# Pairing a minibinder with the strand edge of an OB-fold protein

An exposed β-strand edge poses a particular chemical problem. Its backbone amides and carbonyls give up water only for well-aligned hydrogen-bond partners, and the side chains around those partners must fit the neighbouring surface. Here the edge belongs to a Zn-ribbon domain-containing OB-fold protein from an Actinomycetes bacterium, and the binder is a 71-residue miniprotein. The structures are predictions, and every judgement of binding derives from them rather than from measurement.

Target sequence: MDPAAREFYRRLAEDGSLATTRCETCRRTSFPPRVRCPGCGAPQEWVELPRRGRLHAFTTQETAARFRAPAVLALTELGEAVLPGIVNAPYESLAIGQEVHVELRREPETGLTLLGFEPA

Starting binder: RVEVVEAEVEIEDEDGEITRQRLRAKANRRVPHIPPEEAGGAEEAVRLALRLLARRLKARRVRIRIRRRIQ

Modelled complex:
Amino acid sequence: MDPAAREFYRRLAEDGSLATTRCETCRRTSFPPRVRCPGCGAPQEWVELPRRGRLHAFTTQETAARFRAPAVLALTELGEAVLPGIVNAPYESLAIGQEVHVELRREPETGLTLLGFEPA
Amino acid sequence: RVEVVEAEVEIEDEDGEITRQRLRAKANRRVPHIPPEEAGGAEEAVRLALRLLARRLKARRVRIRIRRRIQ
């Protein structure tokens, strides 16, 4: 596992800290976290992300019932970064720019750790 | 303004059985604070959903066709 990814999940699991990396030189915050700035290669620092944000994008599966996704998958703007997660609400009830807050979830069928988002 | 993406996906599972499905996503066209290459969009949301679906079906091969429009 990538070291930055390992640290992200460690902070989340052990400290309840939702954090990513910000370049010490160009000050750009991005997700996923990386050891070096993807733009300029400089060292990065860990910064806390807010637990409230706005839906940037979301999707759902609309056709074959046997392949229904259990939830809406979304990209959510949390401060200066966009993070993926699962929204606990019907697709039809959601709007771009809608405020949500973070809940922690693990996707059981893939083993992915995803953030949960709840409508505010 | 909202970007809408519809994707038709064709998934071949480990037994060679083909499943076709439609995915749908909505996204903000821009995030002013974040470079476009960092923000992701409706296409990124669709690709995330497809990745989870493909793992669930134990896919051997996946084909995707994407249509994009502004709403």
């Amino acid at each position: 596992m990538d070291p930055a990814a390992r640290e992200f999940y460690r902070r989340l699991a052990e400290d309840g800290s939702l954090a990513t990396t910000r370049c010490e030189t160009c000050r750009r915050t991005s997700f996923p976290p990386r050891v070096r700035c993807p733009g300029c290669g400089a060292p990065q620092e860990w910064v806390e992300l807010p637990r409230r944000g706005r839906l940037h994008a979301f999707t759902t599966q609309e056709t074959a019932a046997r392949f229904r996704a259990p939830a809406v998958l979304a990209l959510t703007e949390l401060g200066e970064a966009v993070l993926p997660g699962i929204v606990n609400a019907p697709y039809e009830s959601l709007a771009i720019g809608q405020e949500v807050h973070v809940e922690l979830r693990r996707e059981p069928e893939t083993g992915l750790t995803l953030l949960g988002f709840e409508p505010a | 303004r909202v970007e809408v993406v519809e994707a038709e996906v064709e998934i071949e599972d480990e037994d060679g059985e083909i499943t076709r499905q439609r995915l749908r996503a909505k996204a903000n066209r821009r995030v002013p604070h974040i470079p476009p290459e960092e923000a992701g969009g409706a296409e990124e949301a669709v690709r995330l959903a497809l990745r989870l679906l493909a793992r669930r079906l134990k896919a051997r091969r996946v084909r995707i066709r994407i249509r994009r429009r502004i709403q």

In the starting model, the binder's second strand pairs R22, R24, K26 and N28 with the backbone of target E62, T60, F58 and H56, respectively. A binder loop reaches target R28, E77, E80 and A81, and the helix that follows lies across target F67, L73, L75 and P84. Each design is made from, and compared with, the template, meaning the best sequence up to that point.

## The paired strand and the adjoining helix

The first design, K26N, is predicted to weaken binding. In the template, binder K26 pairs with the backbone of target F58 and rests against target F58 and I96. The variant has no reliable pose, so its contacts are unknown. Asparagine favors strands less than lysine does, and its short polar side chain may compete for backbone hydrogen bonds. The starting sequence remains the template.

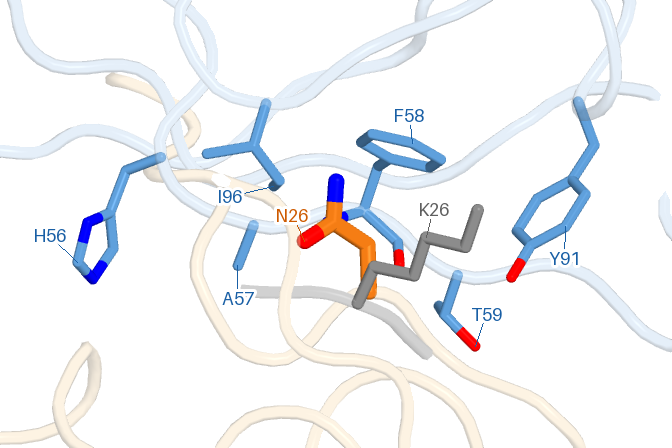
K26N laid onto the template's pose near target F58, Y91 and I96, with the old side chain gray, the new one orange and target residues blue. These views use one predicted model apiece and draw its polar contacts as dashes; a bond that most other predictions lack is treated as absent in the text.

With R24Y, computed binding is essentially unchanged. Tyrosine keeps the backbone pairing with target T60 and leans on that residue, but gives up the salt bridge to target E62 and a backbone hydrogen bond to target T59. Binder R22 also loses its bond to target T63. The salt bridge therefore seems dispensable, perhaps because water competes for exposed charges. The template keeps arginine.

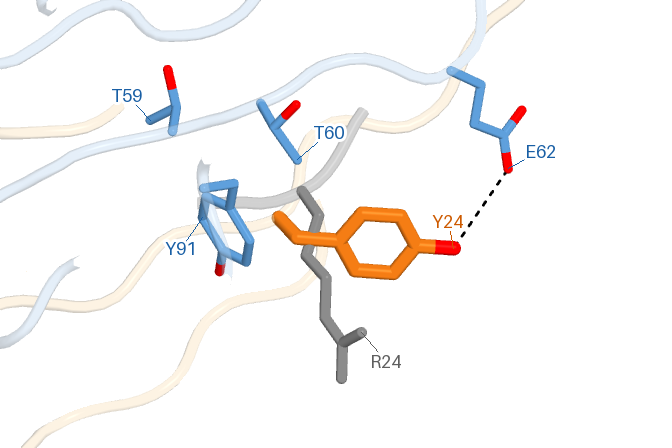
R24Y beside target T59, T60, E62 and Y91.

A45G is expected to reduce affinity and is not retained. The methyl group of binder A45 sits against target T59, and without it the complex cannot be placed with confidence. Glycine removes that packing and makes a helix more flexible, and either effect could be responsible.

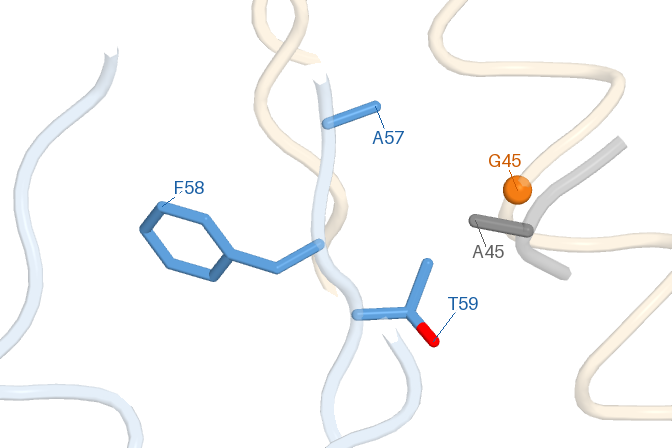
A45G next to target A57, F58 and T59.

Combining Q21V, K26Q and L50T gives what is expected to be a stronger binder. Binder Q26 preserves the pairing with target F58 and the packing on F58 and I96, and it now touches and hydrogen-bonds to target Y91. Binder position 21 only grazes the target as either glutamine or valine, and position 50 makes no consistent contact. The new bond may help, as may valine's preference for strands, but the contributions cannot be separated. All three mutations enter the template.

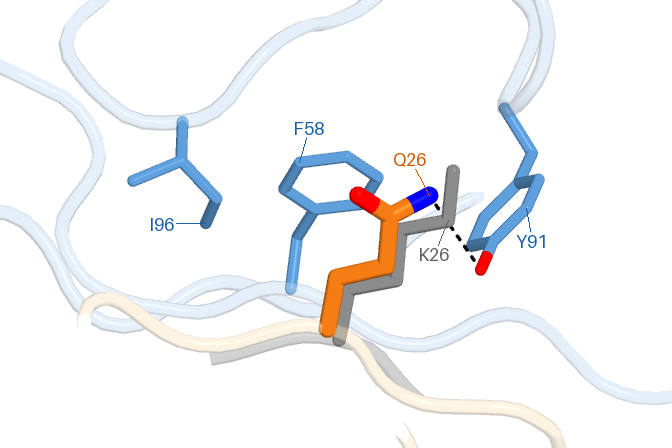
K26Q with target F58, Y91 and I96.

For A27P, R51Q and R56L together, computed binding goes down sharply, and the template stands. Binder A27 had rested on target A57, while binder R51 only brushed target L112. Binder R56 had lain against target P70 and formed salt bridges with target E107 and E109. No dependable pose emerges for the variant. Proline lacks an amide hydrogen and could distort the paired strand, and leucine cannot complement the acidic patch, but no single mutation can be blamed.

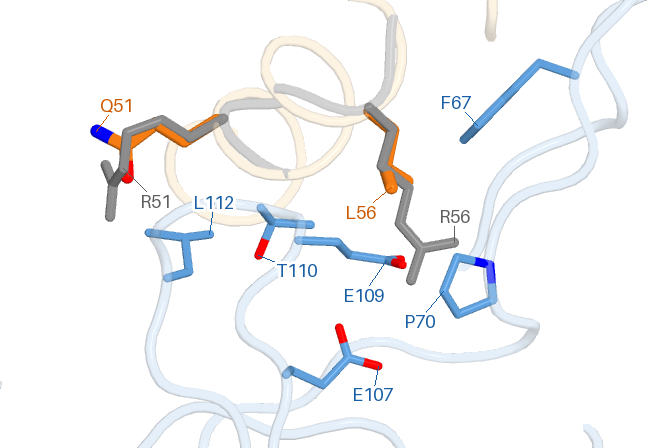
R56L and R51Q laid onto the template's pose near target F67, P70, E107, E109, T110 and L112.

L48F is predicted to be harmless but offers no gain, so leucine stays. Both side chains reach from the binder helix to target L73 and P84, with the ring exchanging a contact on target L112 for target A74 and G85. Elsewhere, binder V21 meets target Q61, binder E38 leaves target S30 and forms a salt bridge with target R28, and the backbone of binder A39 bonds to target H56. This largely nonpolar patch apparently accommodates either shape.

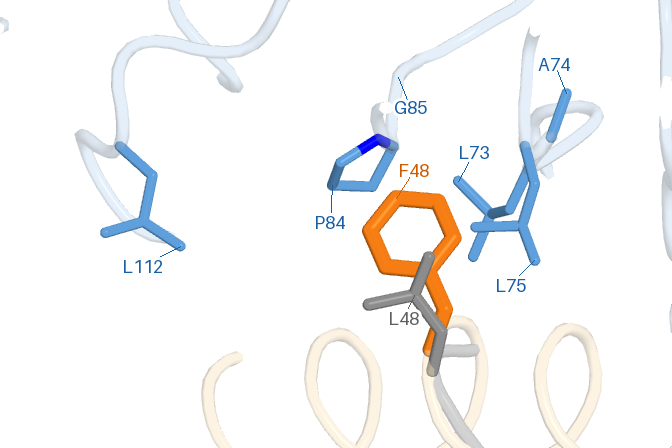
L48F among target L73, A74, L75, P84, G85 and L112.

## The strand and its flanking loop

The design carrying L23W, P32V and P35D leaves predicted affinity about where it was. Tryptophan keeps the leucine's contact with target Q61 and extends to target T60. In the binder loop, V32 skims target H56 and E77, where proline had no regular contact, and D35 only grazes target R28, on which proline had packed. Small gains and losses may cancel, and none of these mutations is carried forward.

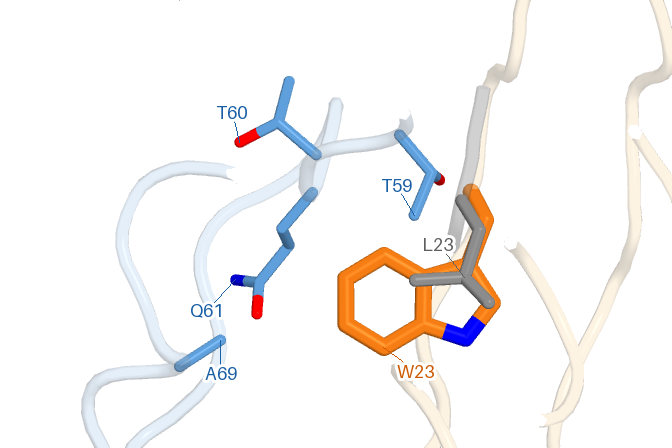
L23W near target T59, T60, Q61 and A69.

R24Q likewise has no appreciable effect on computed binding and is not adopted. Glutamine retains the backbone hydrogen bonds to target T59 and T60 and adds packing on target Y91. Farther away, binder H33 gains bonds to target E77 and G79, while binder L48 loses touch with target P84. Together with R24Y, this suggests that position 24 contributes chiefly through its main chain and needs no positive charge.

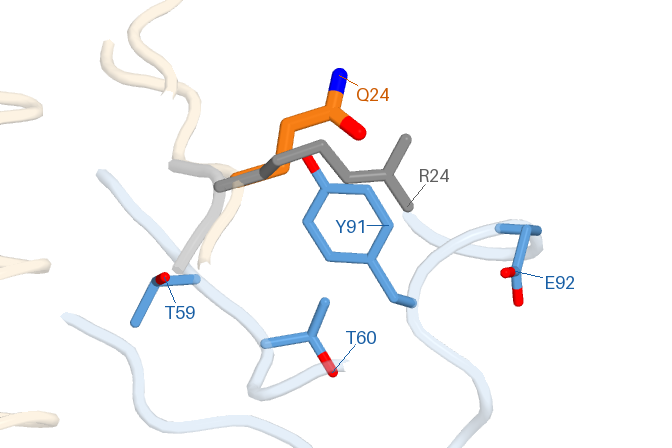
R24Q with target T59, T60, Y91 and E92.

N28A is expected to enhance affinity and becomes part of the template. Alanine at binder position 28 keeps the backbone pairing with target H56 but sheds the asparagine's packing on target H56 and I96. Target Q61, meanwhile, is met by binder V21 instead of binder L53. The contacts do not readily explain the gain, although removing a polar amide from beside an isoleucine may lower the cost of displacing water.

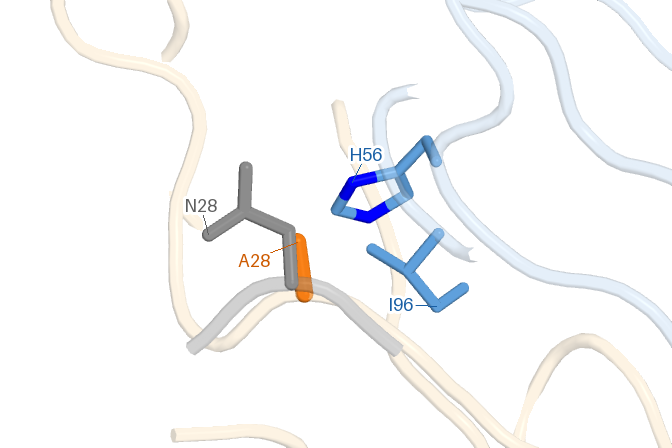
N28A beside target H56 and I96.

Computed binding goes down with G40L, and glycine is kept. The backbone of binder residue 40 still hydrogen-bonds to target H56, and the leucine adds packing on target L75 and V82. However, binder I34 shifts from target E80 and A81 to V82, and binder A49 leaves target T59. The added bulk appears to rearrange the loop, which may also rely on backbone angles that suit glycine.

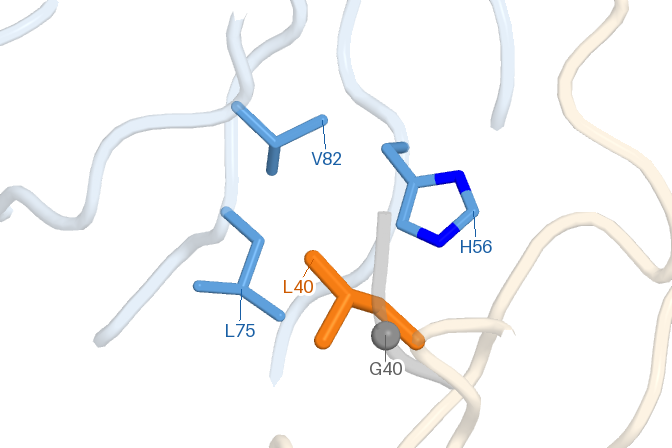
G40L with target H56, L75 and V82.

E38S is predicted to be harmful and is also set aside. Binder E38 only lightly touches target S30, F31 and V82 in this template, and serine makes similarly marginal contacts around target R28, T29, S30 and V82. These differences explain little. Glutamate does form a salt bridge with target R28 in some other models, so the loss of a nearby negative charge may matter.

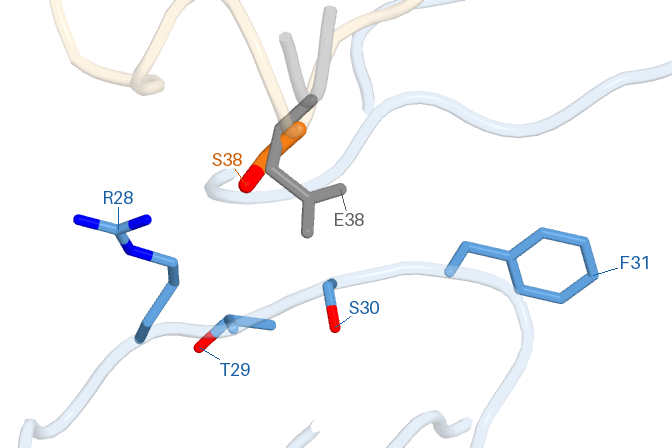
E38S near target R28, T29, S30 and F31.

## The surface from target F58 to E62

A45E is expected to be a much weaker binder, and the template keeps alanine. In this template, binder A45 sits in light contact with target A57, T59, L73 and L75. Glutamate presses on target A57, F58 and T59 and hydrogen-bonds to both the backbone and side chain of T59, while binder A49 loses its packing on target L73. The new bonds probably cannot repay the cost of forcing a carboxylate into a tight, largely nonpolar space. With glycine also disfavored, a methyl group seems well matched to this site.

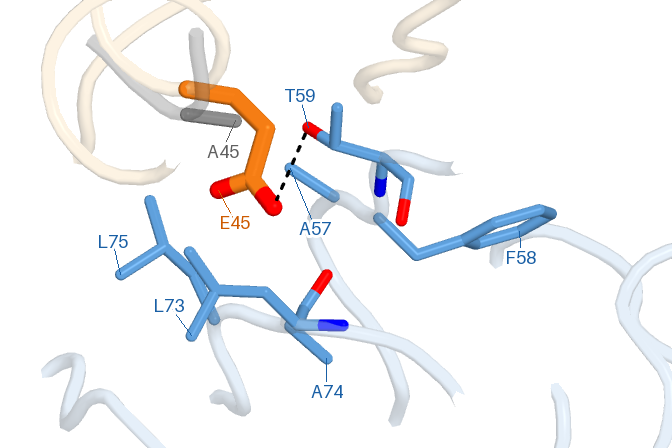
A45E among target A57, F58, T59, L73, A74 and L75.

L23G is predicted to strengthen binding and joins the template. Glycine gives up the leucine's packing on target Q61 and only brushes target T60 and Q61. Its neighbours gain, however: binder R22 forms a salt bridge with target E62, and binder R24 leaves E62, packs on target T60 and bonds through its backbone to target T59. Binder Q26 loses its hydrogen bond to target Y91. Glycine may let the strand settle more favorably against the edge, although simple crowding is a doubtful explanation, since the design containing tryptophan here was tolerated.

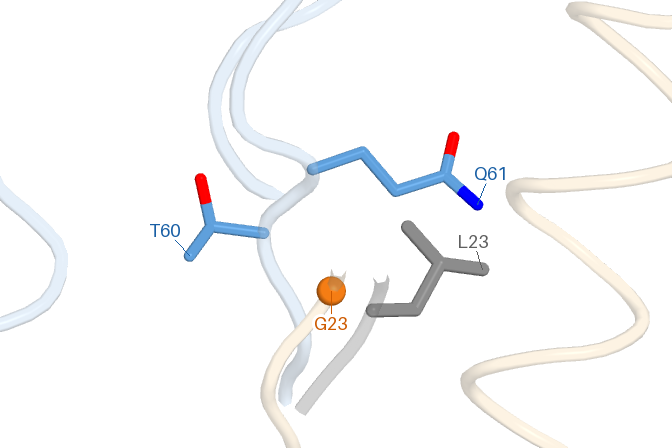
L23G opposite target T60 and Q61.

With R22L, predicted affinity holds steady, and arginine stays. Leucine preserves the backbone pairing and packing with target E62, but loses the salt bridge and a further hydrogen bond to that residue. The main chain again seems to matter more than the charge, which also makes it unlikely that this salt bridge alone explains the effect of L23G.

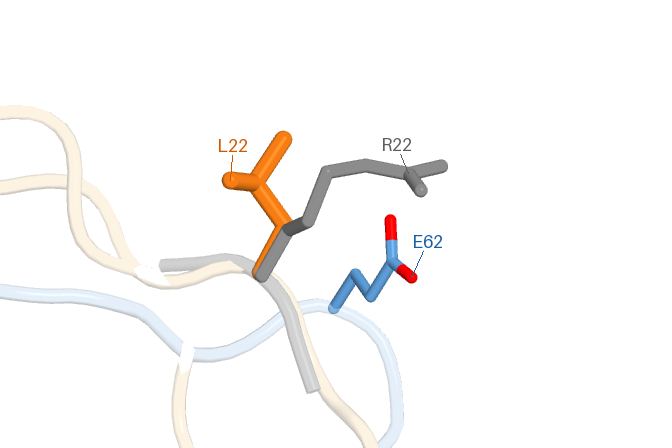
R22L against target E62.

A25D is predicted to be strongly harmful and is discarded. Binder A25 rests on target T59, whereas the aspartate variant yields no trustworthy pose. Aspartate is a poor strand former, and a larger, charged group probably fits badly so close to the paired backbones.

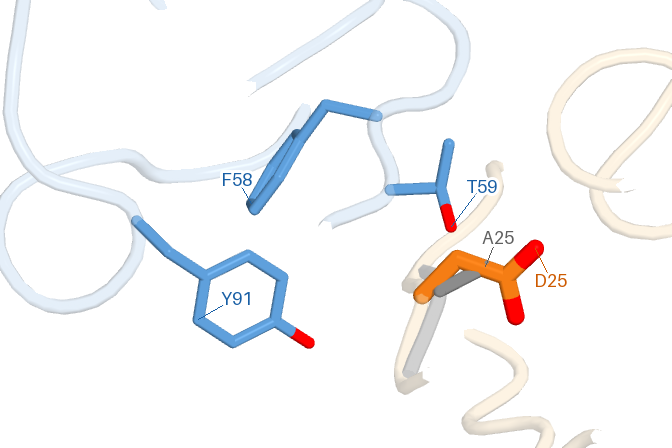
A25D near target F58, T59 and Y91.

Q26A makes little difference to computed binding, so the template retains glutamine. Alanine still pairs with the backbone of target F58 and contacts target F58 and I96. A long side chain is apparently unnecessary in this background, which suggests that K26N suffered from asparagine's particular chemistry more than from its shorter reach.

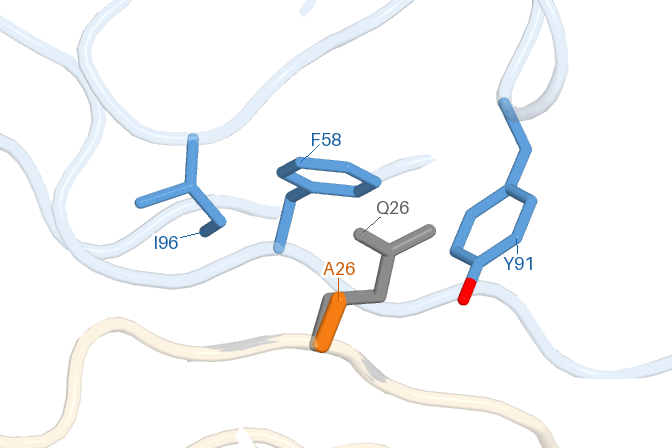
Q26A with target F58, Y91 and I96.

A25M is expected to reduce affinity greatly and is not kept. Methionine still contacts target T59, and its backbone gains a hydrogen bond to target Y91, but binder R24 loses its packing on target T60. These modest changes do not account for so large a drop. Because a nonpolar residue fares poorly here just as a charged one does, limited space is the likeliest shared cause.

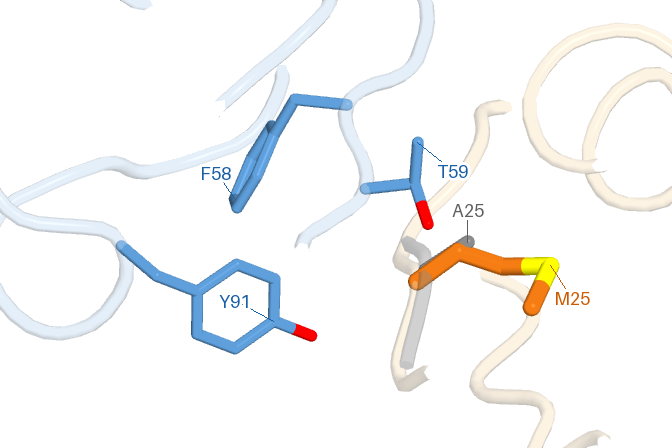
A25M beside target F58, T59 and Y91.

## The assembled interface

The best design carries Q21V, L23G, K26Q, N28A and L50T. It has a confidently modelled interface and is predicted to bind far more strongly than the starting sequence.

Final binder: RVEVVEAEVEIEDEDGEITRVRGRAQAARRVPHIPPEEAGGAEEAVRLATRLLARRLKARRVRIRIRRRIQ

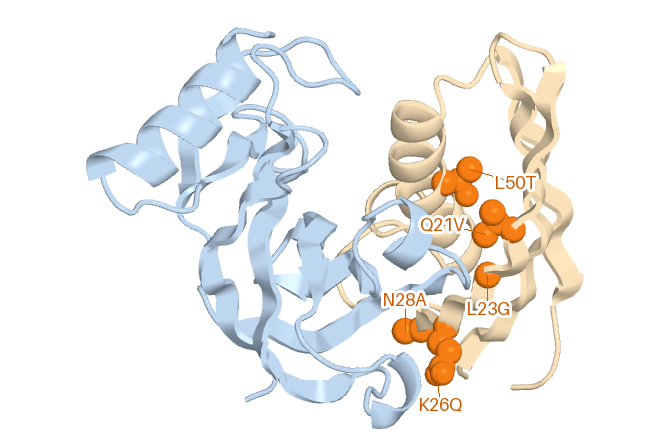
The whole final complex, with the target pale blue, the binder pale orange and side chains that differ from the start shown as orange spheres.

The predictions favor a binder whose positions 22, 24, 26 and 28 pair with the backbone of target E62, T60, F58 and H56. Side chains there have some latitude: leucine serves at 22, tyrosine or glutamine at 24, and glutamine or alanine at 26. Asparagine is best avoided at 26, and alanine is preferred to it at 28. Glycine is favored over leucine at 23.

The tightest preferences surround target T59, where binder positions 25 and 45 both favor alanine. Larger or acidic residues there lower computed binding steeply, even when they add hydrogen bonds, and glycine at 45 also lowers it. In the binder loop, the predictions favor glycine at 40, near target H56, and glutamate at 38, near target R28.

The binder helix presents nonpolar residues at 48, 49, 52, 53 and 57 to target F67, P70, L73 and L75, with leucine or phenylalanine acceptable at 48. Keeping binder R56 opposite target E107 and E109, and keeping proline out of the paired strand, are sensible precautions, although those changes were only examined together.